# Side-chain choices for an antibody against an SCP2 domain

A binder to this site on an SCP2 domain-containing protein from Hyphomicrobiales faces a mixed chemical problem. Helices present aromatic and aliphatic side chains, while neighbouring strands and loops add hydroxyls, charges and backbone groups. Covering nonpolar surface is generally favorable, but each polar group removed from water needs a replacement partner.

Target sequence: MSDKDQLVIPVKAVRDGVNKDPEFAIAARFWNARIRFYSNEADEYFMEIRDGRVVDFQQGSDGYKSSTIYVGGPRETWRDILKPAPARFCNDFFPAAIHRGMRLGGDLSSLYAYYSALQRILAVMRQEINGVKA

Starting antibody Fv: VH: QVQLVQSGAEVKKPGSSVKVSCKASGGTFSNLFISWVRQAPGQGLEYLGVIFPKAGFTRYNQKFKGRVTITADKSTSTAYMELSSLRSEDTAVYYCARSDLSPRKKGLFDYWGQGTMVTVSS VL: DVVMTQSPLSLPVTLGQPASISCRSSQSRLEGNIGLYVYWFQQRPGQSPRRLIYKNSNRASGVPDRFSGSGSGTDFTLKISRVEAEDVGVYYCMQDTVDPATFGQGTKLEIK

Predicted structure:
């Protein structure tokens, strides 16, 4: 309750970093998705990917468009997954979903087909949050 | 050529276990989602669970908690489903189905195996 | 679990006439306003299921254009514009948006 560790994602830096990432460009080729990133403690972020590029990344929901994919869970799990040296089972979204309460869902065929691109988004989030160049 | 070839029919006693195999050909096995679905005689389809070998990811229908184990062997491109503590109501055809998760592939459950009849009787 | 309810459960049809199968879900919303993605399968007598429609309205490869899918929210429909003898079998809807994947009860299509 009194813990103030909000999930703070630098949306502009992450959007720019993802769009400059060569591995993302390859992995996200043909990907169209609207991703809700959230915490159980009400942090909210919306990302739109159109043909392999992040065209929007903002705090809060998009008032006009629904999400196609969601990724979220306890704020503590987000904190652990975003550390520069992540804890056991927090190196990636799938282990965190199995063991640490992360939830992934929505358009499952899209999410799983482009999972490598989602991993690159996570890597860029880590880099920008911790001030370390990838 | 996409194919899912399952192991042959089995007759089992109550309380025993059965392990059904599903060998996948065509495509890259590590990019496949292998799901298991059963169908009791004259009944509808029932989902058991799934494995994604690339990520070591499994999920199970909670209805079968503790009785179903799904594994994969990448070297043989084979998934396995094991159902333990068998009962007569587990008599069914067991299907594997694949979802190709390569980019630009379209949706889930695109190909199904031929089915494996498992009969549980005393 | 999301319950998928099909109607009718038995569908006798005259050759060459249209057929329509309804599938209704027990819930329409997921976290973040994500709608259901519904799949349709055909199971001919003695055969394995075959995918017809993926993600509500997309026809799978090799499926004749007389099959079409539509719907959103809680209501989804499979239509066959002109029933042929080879269309005899059981049709299932399925959702795999909310874990676990769930199937409708099936609709048995017969030629009368």
């Amino acid at each position: 309750m009194s813990d103030k560790d909000q999930l703070v994602i630098p949306v502009k830096a992450v959007r720019d970093g993802v769009n400059k990432d060569p591995e993302f460009a390859i992995a996200a080729r043909f990907w169209n998705a609207r991703i809700r990133f959230y915490s159980n403690e009400a942090d909210e972020y919306f990302m739109e990917i159109r043909d392999g590029r992040v065209v929007d990344f903002q705090q809060g929901s998009d008032g006009y468009k629904s999400s196609t994919i969601y990724v979220g869970g306890p704020r503590e799990t987000w904190r652990d997954i975003l550390k520069p040296a992540p804890a056991r089972f927090c190196n990636d979204f799938f282990p965190a979903a199995i063991h640490r309460g992360m939830r992934l869902g929505g358009d499952l065929s899209s999410l799983y087909a482009y999972y490598s691109a989602l991993q690159r988004i996570l890597a860029v989030m880590r880099q920008e949050i911790n001030g370390v160049k990838a | 050529q996409v194919q899912l070839v399952q192991s042959g029919a089995e007759v089992k006693k109550p309380g025993s276990s059965v392990k059904v195999s599903c060998k996948a050909s065509g495509g890259t096995f590590s990019n496949l989602f292998i799901s298991w679905v059963r169908q009791a005689p004259g009944q509808g389809l029932e989902y058991l669970g799934v494995i994604f070998p690339k990520a070591g990811f499994t999920r199970y229908n909670q209805k079968f908690k503790g009785r179903v184990t799904i594994t994969a062997d990448k070297s043989t491109s084979t998934a396995y489903m094991e159902l333990s503590s068998l009962r007569s109501e587990d008599t069914a055809v067991y299907y594997c189905a694949r979802s190709d998760l390569s980019p630009r592939k379209k949706g889930l459950f695109d190909y199904w195996g031929q089915g494996t009849m498992v009969t549980v009787s005393s | 679990d999301v319950v998928m309810t099909q109607s009718p459960l038995s569908l006798p049809v005259t050759l060459g006439q249209p057929a329509s199968i309804s599938c209704r879900s027990s819930q329409s919303r997921l976290e973040g306003n994500i709608g259901l993605y519904v799949y349709w399968f055909q199971q001919r007598p003695g055969q394995s299921p075959r995918r017809l429609i993926y993600k509500n309205s997309n026809r799978a490869s090799g499926v004749p254009d007389r099959f079409s899918g539509s719907g959103s929210g809680t209501d989804f429909t499979l239509k066959i514009s002109r029933v042929e003898a080879e269309d005899v079998g059981v049709y299932y809807c399925m959702q795999d948006t909310v874990d676990p994947a769930t199937f409708g009860q099936g609709t048995k299509l017969e030629i009368k």

All structures and effects on binding described here were inferred by computation, and none was measured. Antibody residues carry the prefix H: or L: for the heavy or light chain, and residues without a prefix belong to the target. Numbering is sequential along each chain. Each candidate was made from, and compared with, the best design so far, called the template.

## Candidate 1: H:R104->I

This mutation replaced a long, positively charged side chain in CDR-H3 with a branched hydrocarbon. The starting antibody could not be placed reliably on the target, so the arginine had no assignable contacts.

Predicted binding was essentially unchanged, and the starting design remained the template. The isoleucine found no lasting partner on the target, which suggests that its added hydrophobic surface went unused.

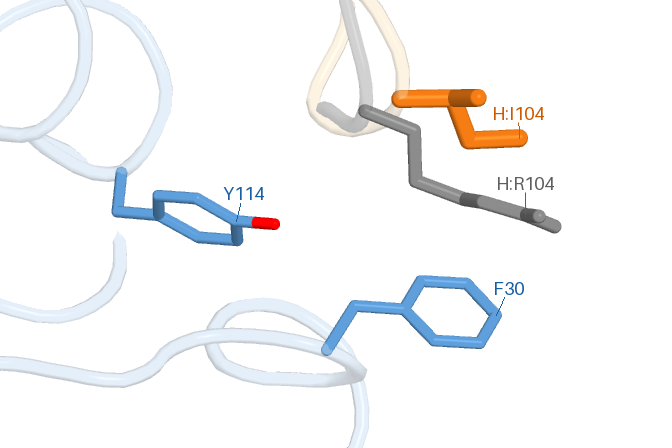
The site of H:R104->I with the old side chain in gray, the new one in orange, and target residues F30 and Y114 in blue. The close-ups each come from a single predicted structure, whose polar contacts are dashed; the text follows the consensus of the predictions, so the two can differ.

## Candidate 2: L:D96->M

In CDR-L3, a short, negatively charged aspartate became a flexible, nonpolar methionine. With the template's placement still uncertain, what the aspartate touched was unknown.

Predicted binding was much stronger, and this candidate became the template. L:M96 rested against target L108. A carboxylate is costly to bury beside a leucine, which offers neither a countercharge nor a side-chain hydrogen bond, so methionine probably removed that penalty while adding hydrophobic packing.

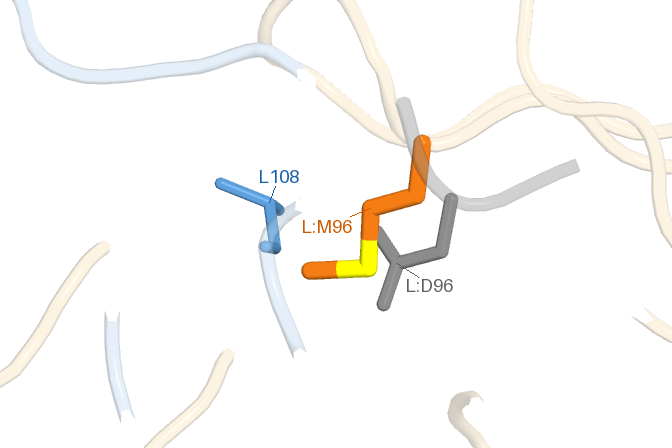
L:D96->M, shown with target L108.

## Candidate 3: H:F57->Y/H:G107->A/L:I34->F

All three mutations enlarged a side chain. H:F57 in CDR-H2 had packed against F94, I98 and Y112, and H:G107 in CDR-H3 had grazed S109. In CDR-L1, L:I34 had contacted S67, T68, I69, Y70 and G106.

The combination was predicted to impair binding and was set aside. H:Y57 kept F94 and I98 but lost Y112, H:A107 had no persistent contact, and L:F34 lost I69 while retaining its other partners. Elsewhere, H:P103 gained a backbone hydrogen bond to Y114 and H:K106 reached A113. Any of the larger residues may have fitted poorly, but their effects could not be separated.

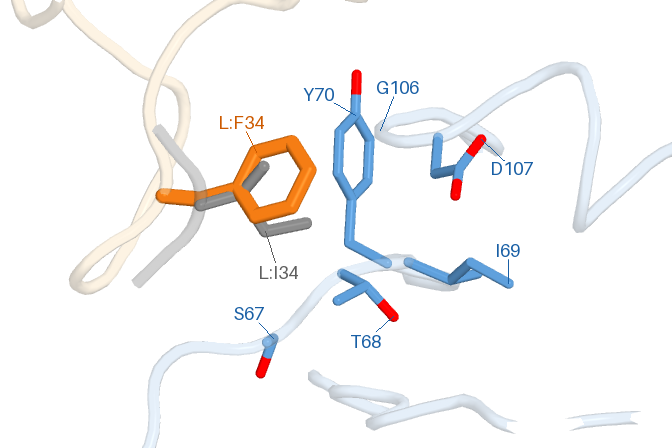
The L:I34->F mutation with target S67, T68, I69, Y70, G106 and D107.

## Candidate 4: H:R59->H

H:R59 in CDR-H2 had made no consistent contact with the target. It was exchanged for histidine, which is shorter and usually uncharged.

Predicted binding was greatly reduced, so the arginine stayed. The antibody no longer settled into a reliable position on the target. Direct contacts do not explain this result, although the arginine might have supported the shape of the neighbouring binding loops.

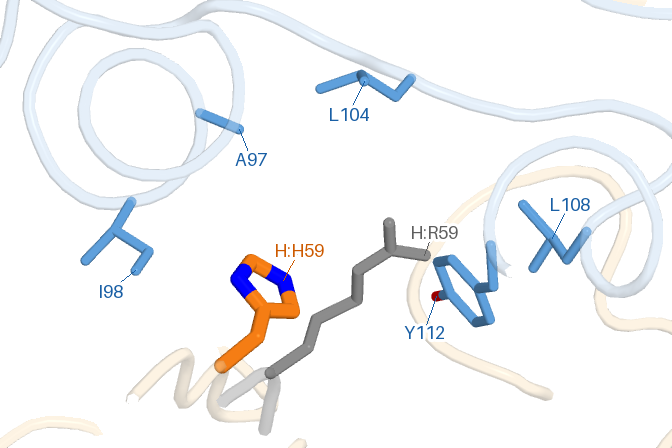
H:R59->H, drawn with target A97, I98, L104, L108 and Y112.

## Candidate 5: H:P103->V

The CDR-H3 proline had only brushed Y114. Valine offered a nonpolar side chain of similar size without the ring that restrains the backbone.

The mutation was expected neither to help nor to hurt appreciably, and it was not kept. H:V103 packed more fully against Y114. That gain may have been too small to matter, or it may have been offset by a looser loop.

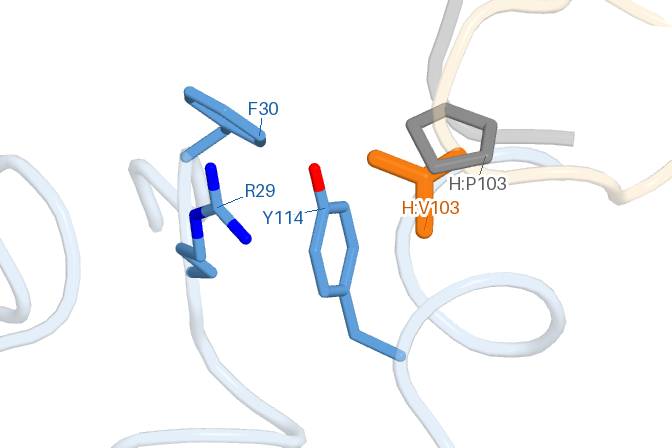
H:P103->V alongside target R29, F30 and Y114.

## Candidate 6: H:G107->L

Here the CDR-H3 glycine that lightly touched S109 was mutated alone, to a bulky leucine.

This candidate was predicted to bind more weakly, and the template kept glycine. The leucine made no stable target contact, although H:P103 gained a backbone hydrogen bond to Y114 and H:K106 packed against A113 and Y114. A similar shift had accompanied alanine in candidate 3. Glycine allows tight spacing and unusual backbone angles, so adding a side chain plausibly pushed the loop into a less favorable shape.

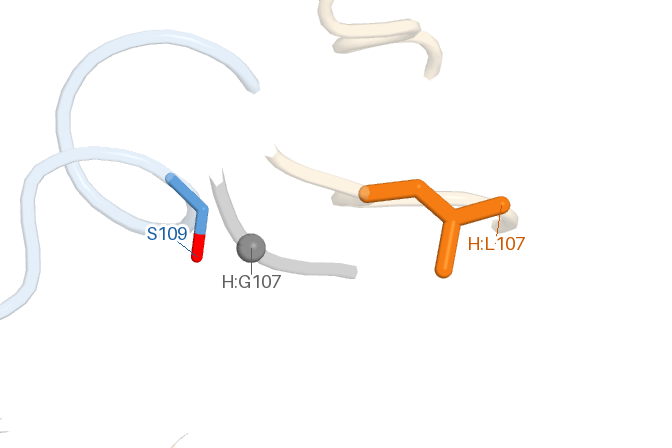
H:G107->L with target S109.

## Candidate 7: L:I34->V

L:I34 had lain against S67, T68, I69, Y70 and G106. Valine preserved its branched, nonpolar character with one carbon fewer.

Predicted binding improved, and the mutation entered the template. L:V34 touched the same residues, so the contacts alone do not account for the gain. A compact side chain may have sat more comfortably against these loops and the adjoining strand. That would also fit the phenylalanine in candidate 3, though it was never tested alone.

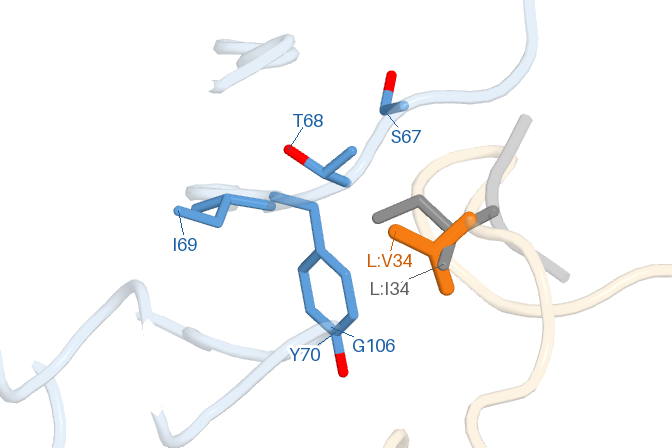
L:I34->V among target S67, T68, I69, Y70 and G106.

## Candidate 8: L:E31->D

This CDR-L1 glutamate had formed a hydrogen bond to Y38 and a salt bridge with R103, while packing against both and against Y70. Aspartate carried the same charge on a side chain one methylene shorter.

Weaker binding was predicted, and glutamate was retained. L:D31 preserved the salt bridge and the packing with Y70 and R103, but lost Y38 entirely. L:V34 also lost I69 and G106, and H:F52 lost F94, while L:Y37 gained T68. The position apparently needed enough reach to engage Y38 and R103 together, which charge alone could not supply.

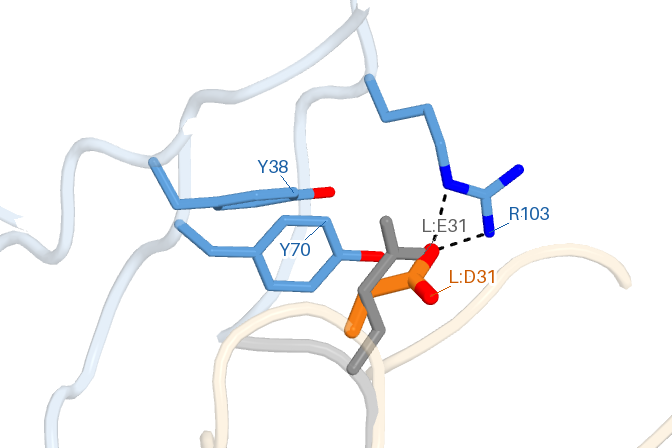
L:E31->D with target Y38, Y70 and R103.

## Candidate 9: L:G35->K

Further along CDR-L1, a glycine that had made only glancing contact with S66 and S67 became lysine.

This mutation was expected to help binding and was carried forward. The backbone of L:K35 formed a hydrogen bond with the backbone of S67, while neighbouring L:V34 gave up its packing with S67, I69 and G106. No salt bridge appeared, so the benefit may have come from a less flexible, better aligned main chain more than from the positive charge.

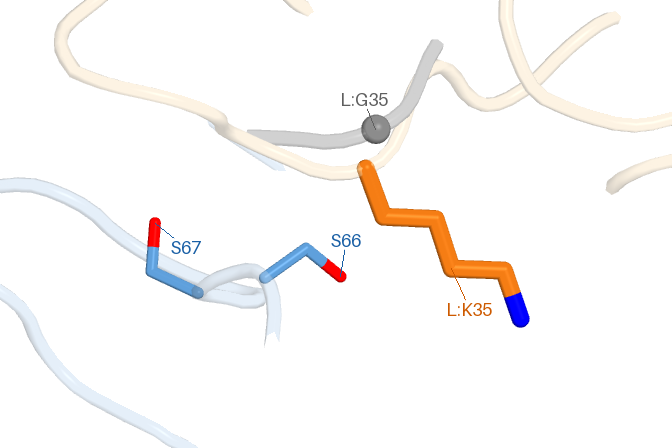
L:G35->K beside target S66 and S67.

## Candidate 10: H:F33->V

The aromatic ring of H:F33 in CDR-H1 had contacted target L108 and Y112. Valine kept the position hydrophobic but made it considerably smaller.

Predicted binding stayed about the same, leaving the template as it was. H:V33 held Y112 but no longer reached L108. H:L101 gained packing with A113, whereas H:P103 lost Y114, H:R104 lost F30, and L:K55 lost its hydrogen bond to S109. The interface seemed able to absorb this rearrangement, suggesting that the full ring was not essential.

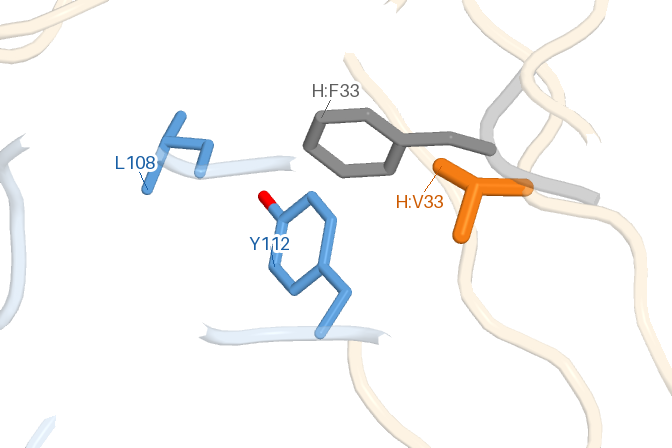
H:F33->V with target L108 and Y112.

## Candidate 11: H:G56->D/H:F57->M/H:K106->P

Of these three positions, only H:F57 had steadily engaged the target, through F94, I98 and Y112. H:G56 sat beside it in CDR-H2, and H:K106 lay in CDR-H3.

The candidate was predicted to bind more tightly, and all three mutations joined the template. H:M57 covered the same residues as phenylalanine, H:D56 and H:P106 had no lasting target contacts, and H:P103 gained packing with A113. Methionine may have adapted better to the hydrophobic patch, or aspartate and proline may have steadied their loops. No single mutation could be given the credit.

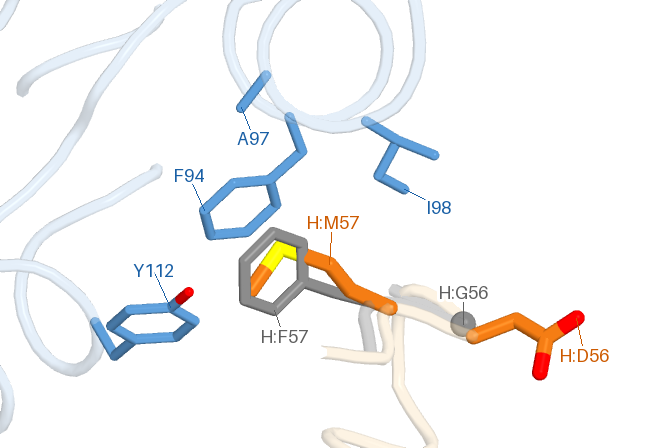
H:G56->D/H:F57->M, shown with target F94, A97, I98 and Y112.

## Candidate 12: H:L108->F

H:L108 in CDR-H3 had packed against the target's own L108 and the adjacent S109. Phenylalanine introduced a larger, rigid ring.

Predicted binding was far weaker, and leucine stayed. H:F108 kept both partners and added Y112. H:L101 reached A113, and the backbones of H:P103 and H:P106 gained hydrogen bonds to Y114 and S109, respectively. However, H:F33 lost L108, and H:F52 lost F94 and Y112. The ring probably crowded the interface, making new contacts at the expense of established aromatic packing.

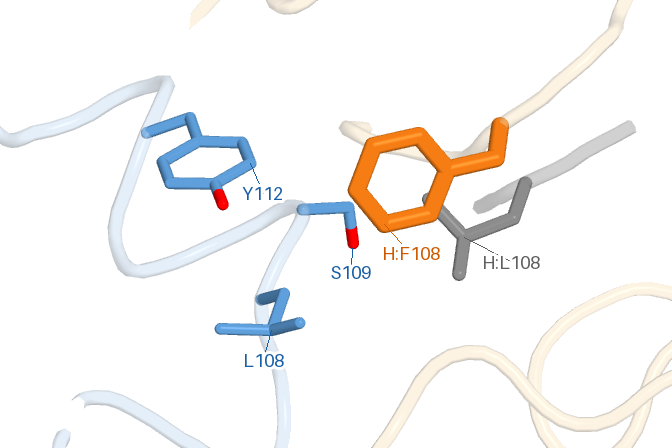
H:L108->F with target L108, S109 and Y112.

## Candidate 13: H:R104->I

The mutation from candidate 1 was now made in a template where the arginine lay against F30.

This time it was predicted to impair binding severely, and it was dropped. Isoleucine again lacked a steady partner. H:F33 lost L108, and H:L101 and H:L108 lost S109, despite light-chain gains at Y70, R103 and G106. Because candidate 10 had lost F30 without a clear cost, the wider disturbance of CDR-H3 is the likelier explanation. The earlier neutral result may simply have reflected a design with no settled interface to disrupt.

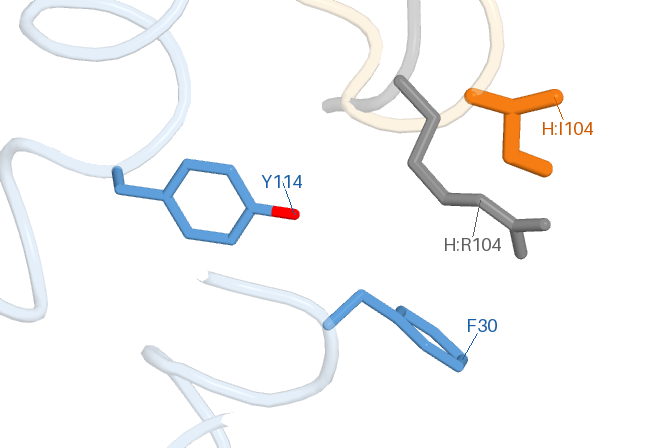
H:R104->I in the later template, with target F30 and Y114.

## Candidate 14: H:G107->S

H:G107, still in faint contact with S109, was changed to a small, polar serine.

Predicted binding was sharply reduced, so glycine remained. Serine made no persistent target contact. The backbone hydrogen bond from H:P103 to Y114 reappeared and H:P106 reached S109 and A113, but H:F33 lost L108, H:M57 lost I98, and H:L101 lost S109. Since small polar and large nonpolar replacements both fared poorly, the loop probably depended on having no side chain here.

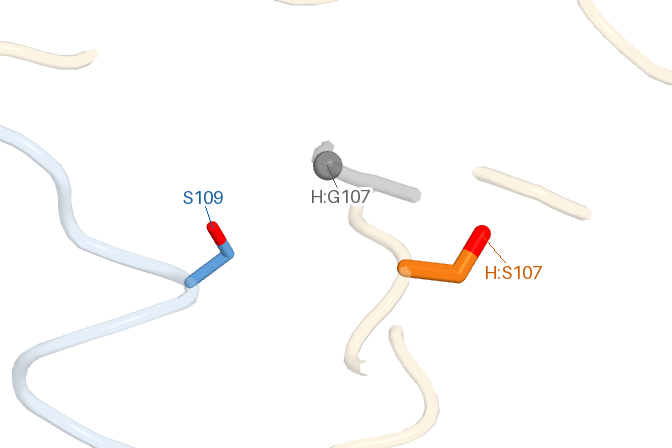
H:G107->S with target S109.

## The resulting design

Candidate 11 was the best overall, with a confidently modelled interface and much stronger predicted binding than the start. It carried H:G56->D/H:F57->M/H:K106->P and L:I34->V/L:G35->K/L:D96->M.

Final antibody Fv: VH: QVQLVQSGAEVKKPGSSVKVSCKASGGTFSNLFISWVRQAPGQGLEYLGVIFPKADMTRYNQKFKGRVTITADKSTSTAYMELSSLRSEDTAVYYCARSDLSPRKPGLFDYWGQGTMVTVSS VL: DVVMTQSPLSLPVTLGQPASISCRSSQSRLEGNVKLYVYWFQQRPGQSPRRLIYKNSNRASGVPDRFSGSGSGTDFTLKISRVEAEDVGVYYCMQMTVDPATFGQGTKLEIK

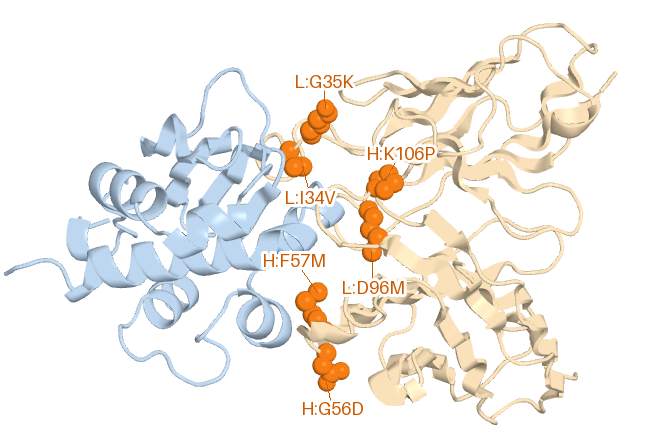
The whole final complex, with the target in pale blue, the antibody in pale orange, and side chains that differ from the start as orange spheres.

## What this target wants from a binder

On the target's helices, the predictions favored well-fitted nonpolar side chains. The clearest case was L:M96, which joined H:F33 and H:L108 around target L108. H:F52, H:A55 and H:M57 together covered the patch formed by F94, I98 and Y112. Nearby, H:L101 made a backbone hydrogen bond with A113, and H:P103 met A113 and Y114. Valine was tolerated in place of either H:F33 or H:P103.

Along the strands and loops, the predictions favored accurately placed polar groups. L:E31 had the length to reach both Y38 and R103, and L:K55 paired with D107, against which L:Y37 also packed. Backbone hydrogen bonds joined L:N33 and L:K35 to S67, and L:T97 to G106. Compact L:V34 suited the surface at T68 and Y70. Several of these positions were never varied, so their roles rest on the modelled structure alone.

The predictions also favored keeping H:R59, H:R104 and H:G107, despite their limited or absent target contacts. They argued against an acidic side chain beside target L108, a shorter acid at L:E31, an aromatic ring at H:L108, and an added side chain at H:G107, even when such changes created new contacts elsewhere.